Antibody variants against a DNA packaging protein

This site on a DNA packaging protein poses a mixed chemical problem. Its helices present hydrophobic side chains beside a glutamine and an arginine, while nearby loops carry aspartates. An antibody has to cover the nonpolar surface without stranding polar groups away from water or a partner.

Target: MSVTTEDLKRALRISHNEDDAMLSAYLLTAKQFVISAVDQTLTDENFGDDPRFDFAVSLLAQHWYINRGVDGATYVPDSVVSMIQQLRGVDYATGK

Starting antibody Fv: VH: QITLKESGPTLVKPTQTLTLTCTVSGFSLTDRRVHWIRQPPGKALEWLGVIRTKGYVRYNAAFMSRLTITKDNSKNQVVLTMNNMDPVDTATYYCARTAEGGVELAYWGQGTLVTVSS VL: DIQMTQSPSSLSASVGDRVTITCKASQDILIWVAWYQQKPGKAPKLLIYDGSNRFTGVPDRFSGSGYGTDFTFTISSLQPEDIATYFCQQDSGFPYTFGQGTKLEIK

This is the structural model for those sequences.
Amino acid sequence: MSVTTEDLKRALRISHNEDDAMLSAYLLTAKQFVISAVDQTLTDENFGDDPRFDFAVSLLAQHWYINRGVDGATYVPDSVVSMIQQLRGVDYATGK
Amino acid sequence: QITLKESGPTLVKPTQTLTLTCTVSGFSLTDRRVHWIRQPPGKALEWLGVIRTKGYVRYNAAFMSRLTITKDNSKNQVVLTMNNMDPVDTATYYCARTAEGGVELAYWGQGTLVTVSS
Amino acid sequence: DIQMTQSPSSLSASVGDRVTITCKASQDILIWVAWYQQKPGKAPKLLIYDGSNRFTGVPDRFSGSGYGTDFTFTISSLQPEDIATYFCQQDSGFPYTFGQGTKLEIK
């Protein structure tokens, strides 16, 4: 995975380390969410350095972090959906 | 003009193997994935599987023990093989292609009815 | 597997009526639903994809909406040629699954 917790902290303008474990968990969960939404048989290795994948993961993790105190906020941002739509059209090889 | 056409036997005896061929034109199998779907009479459509542009397959788990999908890009053919046919497998069988840049099933063959009976 | 529960199973309406068909997914599928029209003896015809996008050549009286688990398909003004069975389908995950269909008749 090319998006890091430090990348998220820069995007969110976080200068402390107190939420690092939470940010790491959101990043991992966002990655798995985007992969499953594209094709549940894939892994992060199938996407390589595709910037659409990295942006979808980053934007979704940021969205969850910002909204972590708001119960029932379940929608996925339009920009994330748009990136997933583009990724779903790509024909990835499983096992390569 | 994009077309898909299913061909093969219309009557199969129980325990026999079904082989259906989807012949495509107006596009290349190196560029688009092809799905197989069936519809038992009066029932919902059932997705069987997909073969991707590079030849990788995904099967519906309910059928994967007896289902094989292959293709020949140069002949514009996608082949469905289903072993150990049973009367409950009586259905119209379709092949379908996705839209450009998407996963929606935009182009369908006319379908072929396969009856499994003694 | 993701179950698509469609209602109603059959429906009669007059020409010019607004017709609404619903599908409920057994889990969150975001917008990943398609709607098909199928006439007797014919293959399904794609009308709506990604929840609300009309496929090429589909008249604007056909529309779709929904997010998450609850999806709606609408014919704004029913025409005689719209007699068919309509299906929803999810393409969020494999296996792709279909609703049982809604048979639409003109009364």
């Amino acid at each position: 995975m090319s998006v890091t917790t430090e990348d998220l902290k820069r995007a969110l303008r976080i200068s402390h380390n107190e939420d690092d474990a939470m940010l790491s968990a959101y990043l991992l969960t966002a990655k798995q969410f985007v992969i499953s939404a594209v094709d549940q048989t894939l892994t992060d290795e199938n996407f390589g350095d595709d910037p659409r994948f990295d942006f979808a993961v980053s934007l979704l993790a940021q969205h969850w972090y910002i909204n972590r105190g708001v119960d029932g906020a379940t929608y996925v941002p339009d920009s994330v959906v748009s990136m997933i739509q583009q990724l779903r059209g790509v024909d990835y090889a499983t096992g390569k | 003009q994009i077309t898909l056409k299913e061909s093969g036997p219309t009557l199969v005896k129980p325990t026999q193997t079904l082989t259906l061929t989807c012949t495509v034109s107006g596009f290349s199998l190196t560029d688009r994935r092809v799905h197989w779907i069936r519809q038992p009479p009066g029932k919902a459509l059932e997705w069987l599987g997909v073969i991707r542009t590079k030849g990788y397959v995904r099967y519906n788990a309910a059928f994967m023990s007896r289902l094989t999908i292959t293709k020949d890009n140069s002949k514009n053919q996608v082949v469905l093989t289903m072993n150990n046919m049973d009367p409950v497998d009586t259905a119209t069988y379709y092949c379908a292609r996705t839209a450009e840049g998407g996963v929606e099933l935009a182009y369908w063959g006319q379908g072929t009815l396969v009856t499994v009976s003694s | 597997d993701i179950q698509m529960t469609q209602s109603p199973s059959s429906l009669s309406a007059s020409v010019g009526d607004r017709v609404t068909i619903t599908c409920k997914a057994s889990q969150d599928i975001l917008i990943w639903v398609a709607w098909y029209q199928q006439k007797p003896g014919k293959a399904p015809k794609l009308l709506i994809y990604d929840g609300s996008n009309r496929f090429t050549g589909v008249p604007d009286r056909f529309s779709g909406s929904g997010y998450g688990t609850d999806f709606t398909f609408t014919i704004s003004s029913l025409q005689p040629e719209d007699i068919a069975t309509y299906f929803c389908q999810q393409d969020s995950g494999f296996p792709y699954t279909f609703g049982q269909g809604t048979k639409l008749e003109i009364k």

All structures and outcomes here come from computation, not from laboratory measurement. Numbering runs sequentially along each chain, and antibody residues are marked heavy or light. Each mutant is built on and compared with the template, the best design so far.

1. Problem: Heavy Arg52 (CDR-H2) forms a salt bridge with target Asp39, and light Trp32 (CDR-L1) lies against target Val81, Ile84, Gln85 and Arg88. What follows from changing heavy arginine 52 to tyrosine and light tryptophan 32 to phenylalanine? Solution: Predicted binding is stronger, and this mutant becomes the template. Heavy Tyr52 hydrogen-bonds to target Asp39 and meets target Asp91, while light Phe32 gives up only target Val81. Either ring may fit better; their effects are not separated.

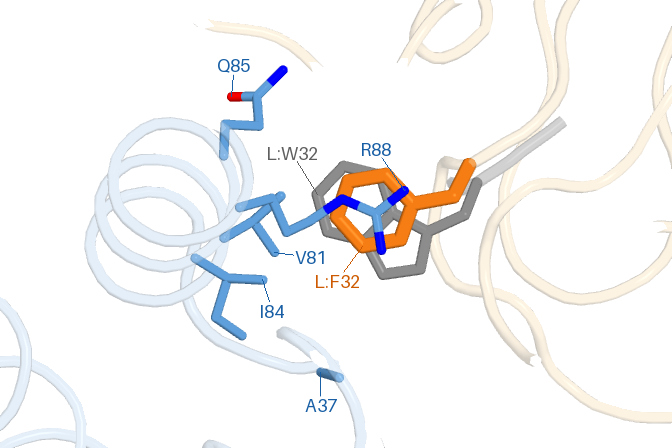
Light tryptophan 32 to phenylalanine, old side chain gray and new orange, with target Val81, Ile84, Gln85 and Arg88 in blue. The close-ups each come from a single predicted structure, whose polar contacts are dashed; only those that persist from model to model count as bonds in the text.

2. Problem: Heavy Gly101 (CDR-H3) grazes target Gln85 and Gly89. What does glycine 101 to glutamine do? Solution: It is predicted to diminish binding. Glutamine finds no lasting partner, and heavy Tyr52 loses its hydrogen bond. The loop may need glycine's flexibility.

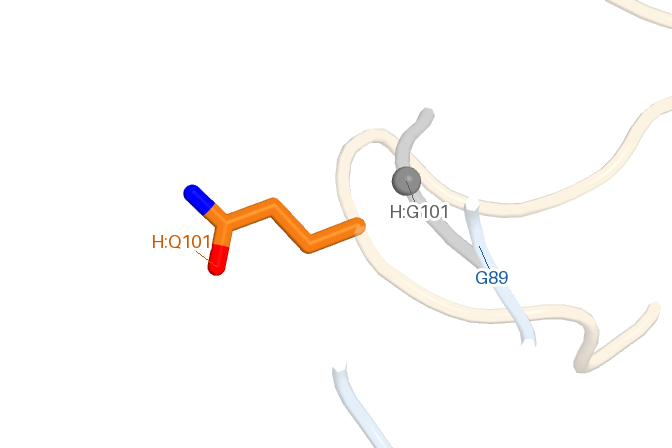
Heavy glycine 101 to glutamine, with target Gly89.

3. Problem: Heavy Val103 (CDR-H3) and light Phe32 both touch target Arg88, the latter also Ile84 and Gln85. How does heavy valine 103 to threonine fare with light phenylalanine 32 to tryptophan? Solution: Predicted binding is far weaker, and no reliable placement emerges. Added polarity and bulk may disturb packing around the arginine, but neither mutation can be blamed alone.

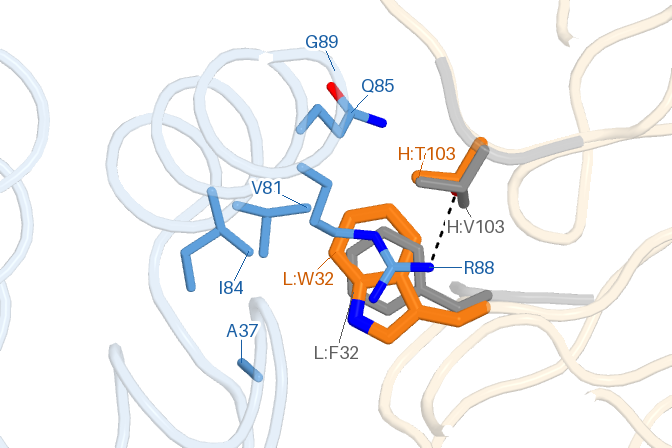
Light phenylalanine 32 to tryptophan and heavy valine 103 to threonine, with target Ile84, Gln85 and Arg88.

4. Problem: Light Phe32 rests on target Ile84, Gln85 and Arg88. What about phenylalanine 32 to tyrosine? Solution: The mutant is predicted to bind worse. Tyrosine hydrogen-bonds to the backbone of target Val81, but the backbone bond to target Arg88 passes from light Asp91 to light Ser92. Accommodating the hydroxyl probably displaces neighbors.

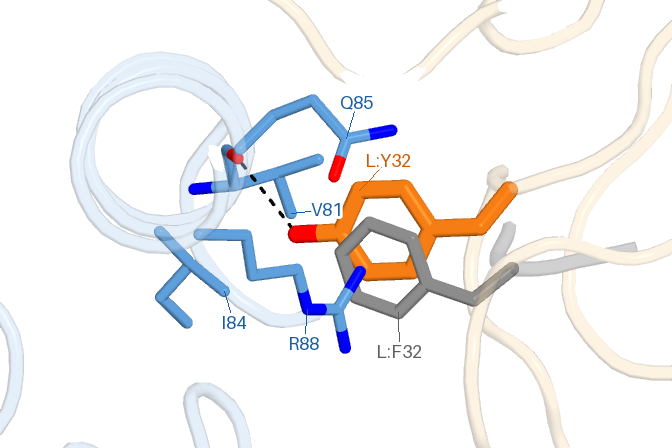
Light phenylalanine 32 to tyrosine, with target Val81, Ile84, Gln85 and Arg88.

5. Problem: In CDR-L3, light Ser92 skims target Ser36, Ala37 and Arg88, while light Phe94 covers target Asp39 and bonds through its backbone to target Gln40. What comes of serine 92 to asparagine with phenylalanine 94 to leucine? Solution: Predicted binding is weaker. Light Asn92 gains a backbone hydrogen bond to target Arg88, but light Leu94 hardly reaches target Gln40. Losing the ring may outweigh the gain.

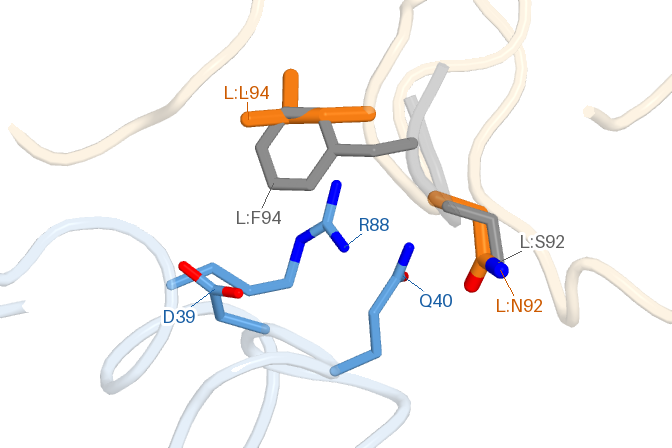
Light serine 92 to asparagine and phenylalanine 94 to leucine, with target Asp39, Gln40 and Arg88.

6. Problem: Light Asp91 (CDR-L3) holds target Arg88 by a salt bridge and a backbone hydrogen bond. How does aspartate 91 to glutamate fare? Solution: It is predicted to diminish binding. The backbone bond survives, but the salt bridge goes, as does light Phe94's bond to target Gln40. The longer side chain probably misplaces the charge.

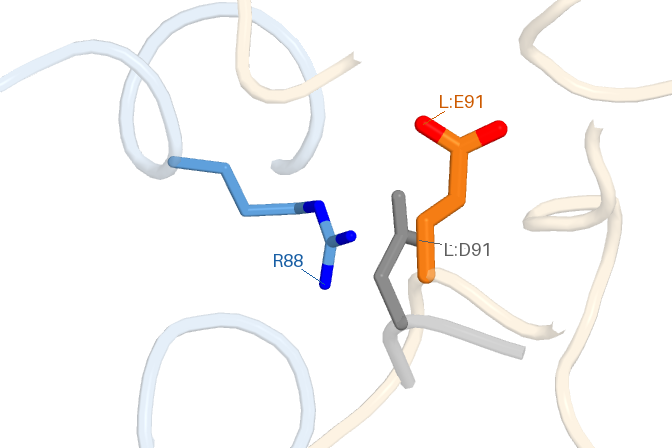
Light aspartate 91 to glutamate, with target Arg88.

7. Problem: Heavy Tyr52 contacts target Asp39 and Asp91, and light Phe94 contacts target Asp39 and Gln40. What follows from heavy tyrosine 52 to arginine with light phenylalanine 94 to glycine? Solution: This mutant is predicted to bind worse. Arginine restores the salt bridge to target Asp39, while glycine only brushes target Gln40. The charge pair apparently cannot replace the lost aromatic packing.

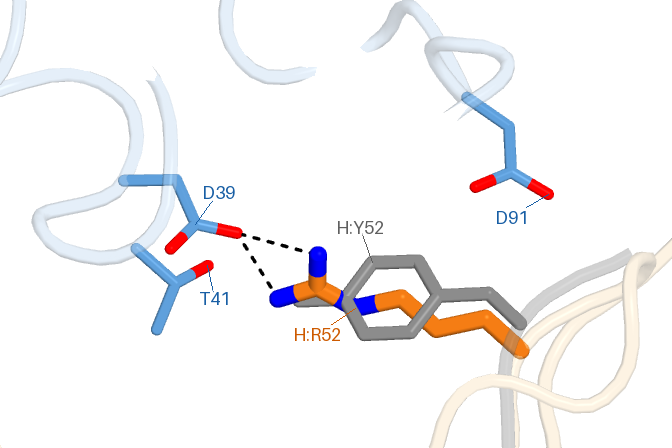
Heavy tyrosine 52 to arginine, with target Asp39, Thr41 and Asp91.

8. Problem: Light Asp91 pairs with target Arg88. What does aspartate 91 to tyrosine do? Solution: Predicted binding is far weaker, and the complex is too uncertain to show contacts. A bulky neutral ring likely crowds the arginine while removing its countercharge.

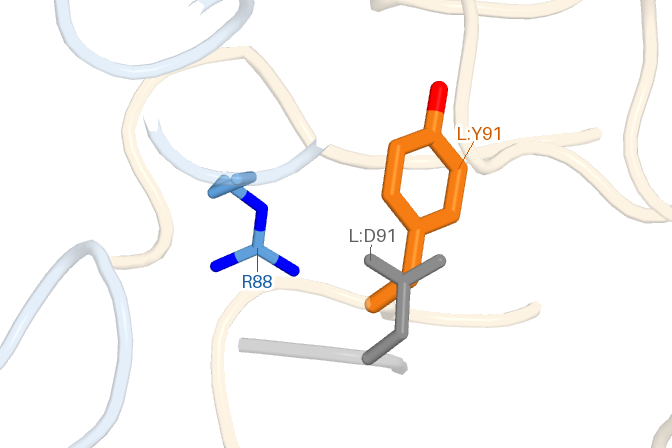
Light aspartate 91 to tyrosine, with target Arg88.

9. Problem: Light Gly93 (CDR-L3) lightly touches target Gln40. What about glycine 93 to glutamate? Solution: Predicted binding is essentially unchanged, and the template stays. Glutamate makes the same marginal contact, suggesting that this side chain contributes little.

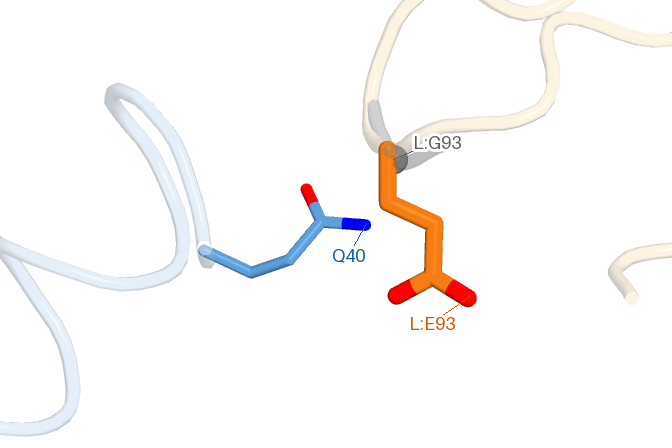
Light glycine 93 to glutamate, with target Gln40.

10. Problem: Heavy Gly101 sits just within reach of target Gln85 and Gly89. How does glycine 101 to leucine fare? Solution: Predicted binding is weaker. Leucine makes no stable contact, and light Ile31 leaves target Gln85. Since polar glutamine behaves similarly, size or backbone freedom probably matters more than polarity.

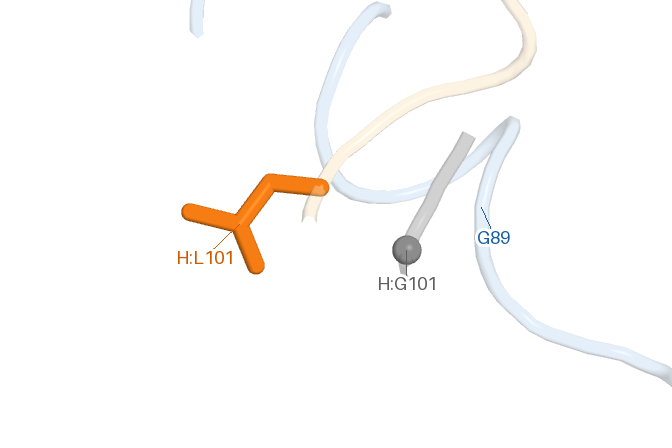
Heavy glycine 101 to leucine, with target Gly89.

11. Problem: Light Phe32 spans target Ile84, Gln85 and Arg88. What comes of phenylalanine 32 to proline? Solution: Predicted binding is about the same, so the template is kept. Proline merely grazes target Val81, but the antibody shifts, bringing heavy Arg33 onto target Gly89 and heavy Tyr56 onto target Lys96. These contacts may compensate for the ring.

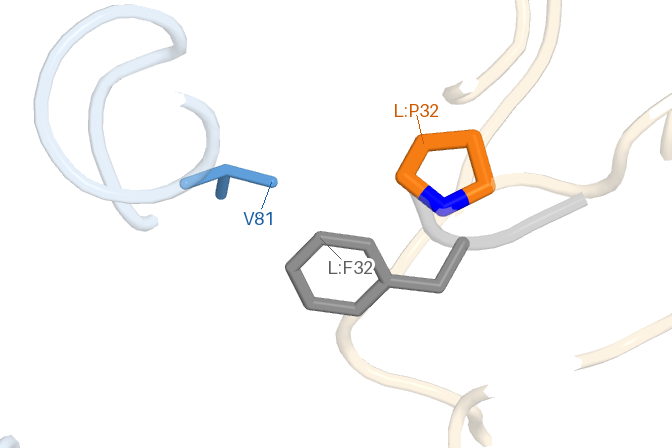
Light phenylalanine 32 to proline, with target Val81 and the old antibody overlaid on the new pose.

12. Problem: Light Ser92 skims target Arg88, and light Phe94 engages target Asp39 and Gln40. What about serine 92 to aspartate with phenylalanine 94 to valine? Solution: The pair is predicted to diminish binding. Aspartate adds a salt bridge and backbone bond to target Arg88, but valine scarcely meets target Gln40. Ring loss is again the suspect, although it is not tested alone.

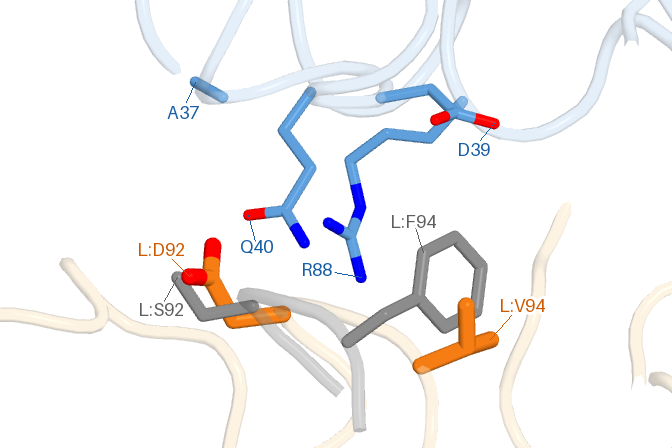
Light serine 92 to aspartate and phenylalanine 94 to valine, with target Asp39, Gln40 and Arg88.

13. Problem: Light Leu30 (CDR-L1) nestles against target Phe33 and Val76. What does leucine 30 to isoleucine do? Solution: It is predicted to boost binding and joins the template. Isoleucine keeps only target Phe33, packing on target Gln85 thins, and heavy Tyr52 loses its hydrogen bond. The contacts do not explain the gain.

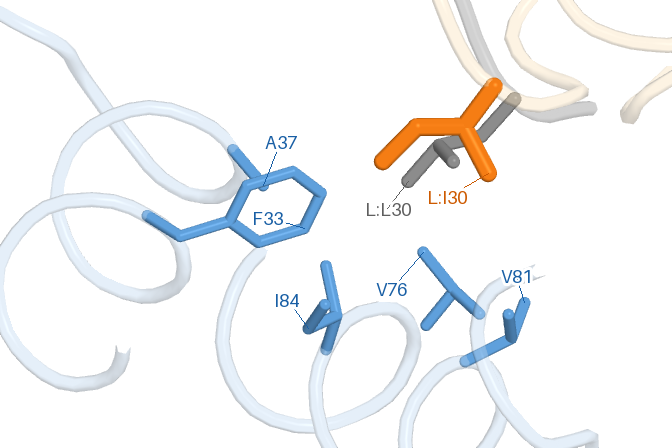
Light leucine 30 to isoleucine, with target Phe33, Val76 and Val81.

14. Problem: Heavy Gly101 now brushes only target Gln85. How does glycine 101 to glutamine fare on this template? Solution: The mutant is predicted to bind worse. Glutamine again lacks a steady partner, and heavy Tyr56 loses its packing against target Ala93, consistent with a loop that prefers glycine.

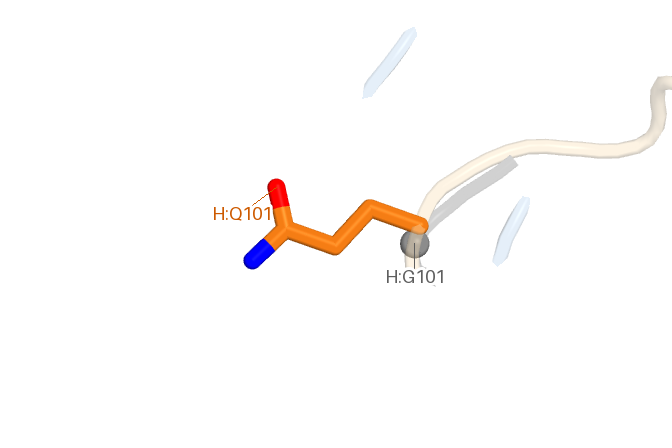
Heavy glycine 101 to glutamine, with no target residue near enough to draw.

15. Problem: Light Phe32 still covers target Ile84, Gln85 and Arg88. What follows from phenylalanine 32 to threonine? Solution: Predicted binding is far weaker. Threonine retains only target Gln85, and light Ile30 slides from target Phe33 to Val76 and Val81. Unlike the rearrangement with proline, this one apparently fails to make up for the ring.

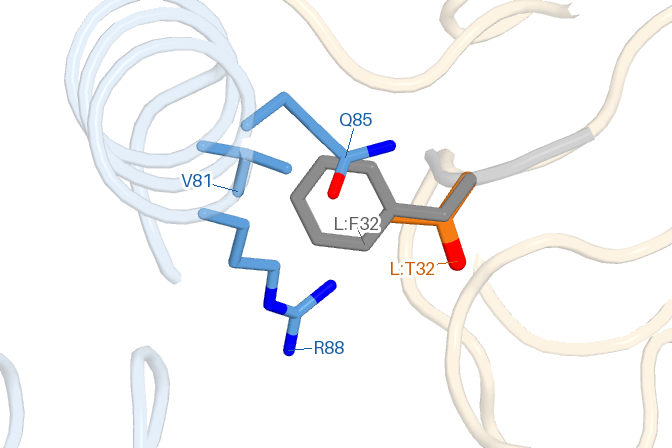
Light phenylalanine 32 to threonine, with target Val81, Gln85 and Arg88 and the old antibody overlaid on the new pose.

16. Problem: Light Asp91 bridges to target Arg88, and light Gly93 grazes target Gln40. What about aspartate 91 to glutamate with glycine 93 to serine? Solution: Together they are predicted to diminish binding. Serine remains peripheral, while the salt bridge disappears and light Phe94 leaves target Asp39. Glutamate, unfavorable on its own earlier, is the likely cause.

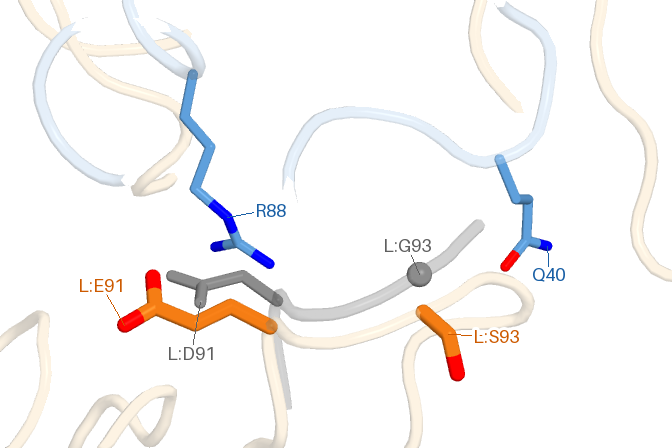
Light aspartate 91 to glutamate and glycine 93 to serine, with target Gln40 and Arg88.

17. Problem: Heavy Tyr56 (CDR-H2) leans on target Tyr92 and Ala93, hydrogen-bonding to the latter's backbone. What does tyrosine 56 to asparagine do? Solution: Predicted binding holds about level, and the mutation is not kept. Asparagine hydrogen-bonds to target Thr94, perhaps offsetting the lost contacts.

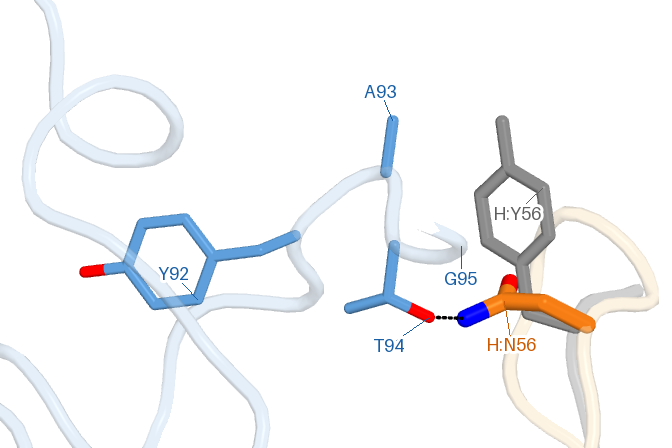
Heavy tyrosine 56 to asparagine, with target Tyr92, Ala93 and Thr94.

18. Problem: Heavy Arg58 (CDR-H2) forms a salt bridge with target Asp39 and both touches and hydrogen-bonds to target Thr41. How does arginine 58 to valine fare? Solution: Predicted binding is far stronger, making this the template. Valine hardly touches target Thr41, but target Asp39 now pairs with heavy Arg33 (CDR-H1) and hydrogen-bonds to heavy Tyr52. Heavy Arg33 gives up its bonds to the backbone of target Arg88 and Val90. Removing a long, competing cation may let these neighbors settle around the aspartate.

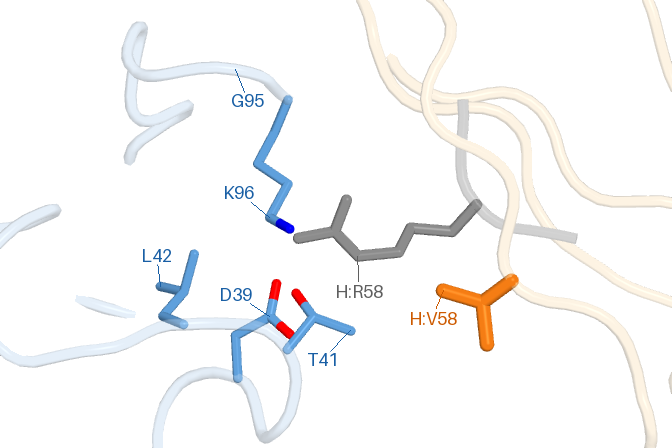
Heavy arginine 58 to valine, with target Asp39, Thr41 and Lys96.

The best design overall carries heavy Tyr52 and Val58 with light Ile30 and Phe32, and is predicted to bind far better than the start.

Its sequence: VH: QITLKESGPTLVKPTQTLTLTCTVSGFSLTDRRVHWIRQPPGKALEWLGVIYTKGYVVYNAAFMSRLTITKDNSKNQVVLTMNNMDPVDTATYYCARTAEGGVELAYWGQGTLVTVSS VL: DIQMTQSPSSLSASVGDRVTITCKASQDIIIFVAWYQQKPGKAPKLLIYDGSNRFTGVPDRFSGSGYGTDFTFTISSLQPEDIATYFCQQDSGFPYTFGQGTKLEIK

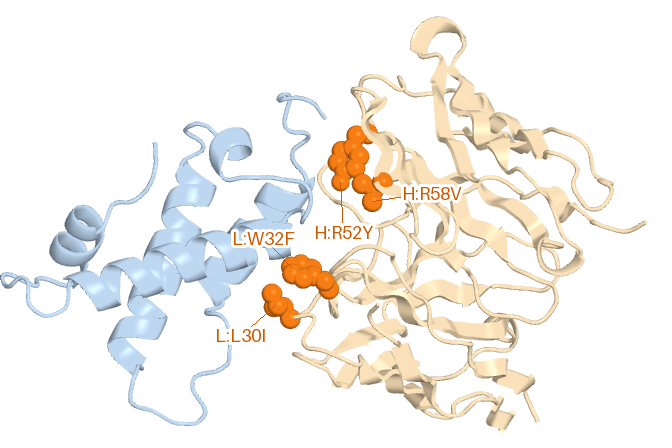
The final complex, target pale blue and antibody pale orange, with side chains that differ from the start as orange spheres.

The predictions favor surrounding target Arg88 with a short acid at light 91 and nonpolar packing from light Phe32 and heavy Val103. Nearby, light Ile30 and Ile31 cover target Phe33 and Val81, light Asp50 bonds to target Gln85, and framework light Tyr67 meets target Tyr75 and Val76. Around target Asp39, Gln40 and Thr41, they favor heavy Arg33, aromatic rings at heavy 52 and light 94, and a compact valine at heavy 58. Light 93 and heavy 56 appear more tolerant.

They disfavor lengthening or replacing light Asp91, putting glutamine or leucine at heavy 101, placing tyrosine or threonine at light 32, and keeping arginine at heavy 58. An added hydrogen bond or salt bridge does not by itself strengthen predicted binding, so each should be weighed against the contacts it displaces.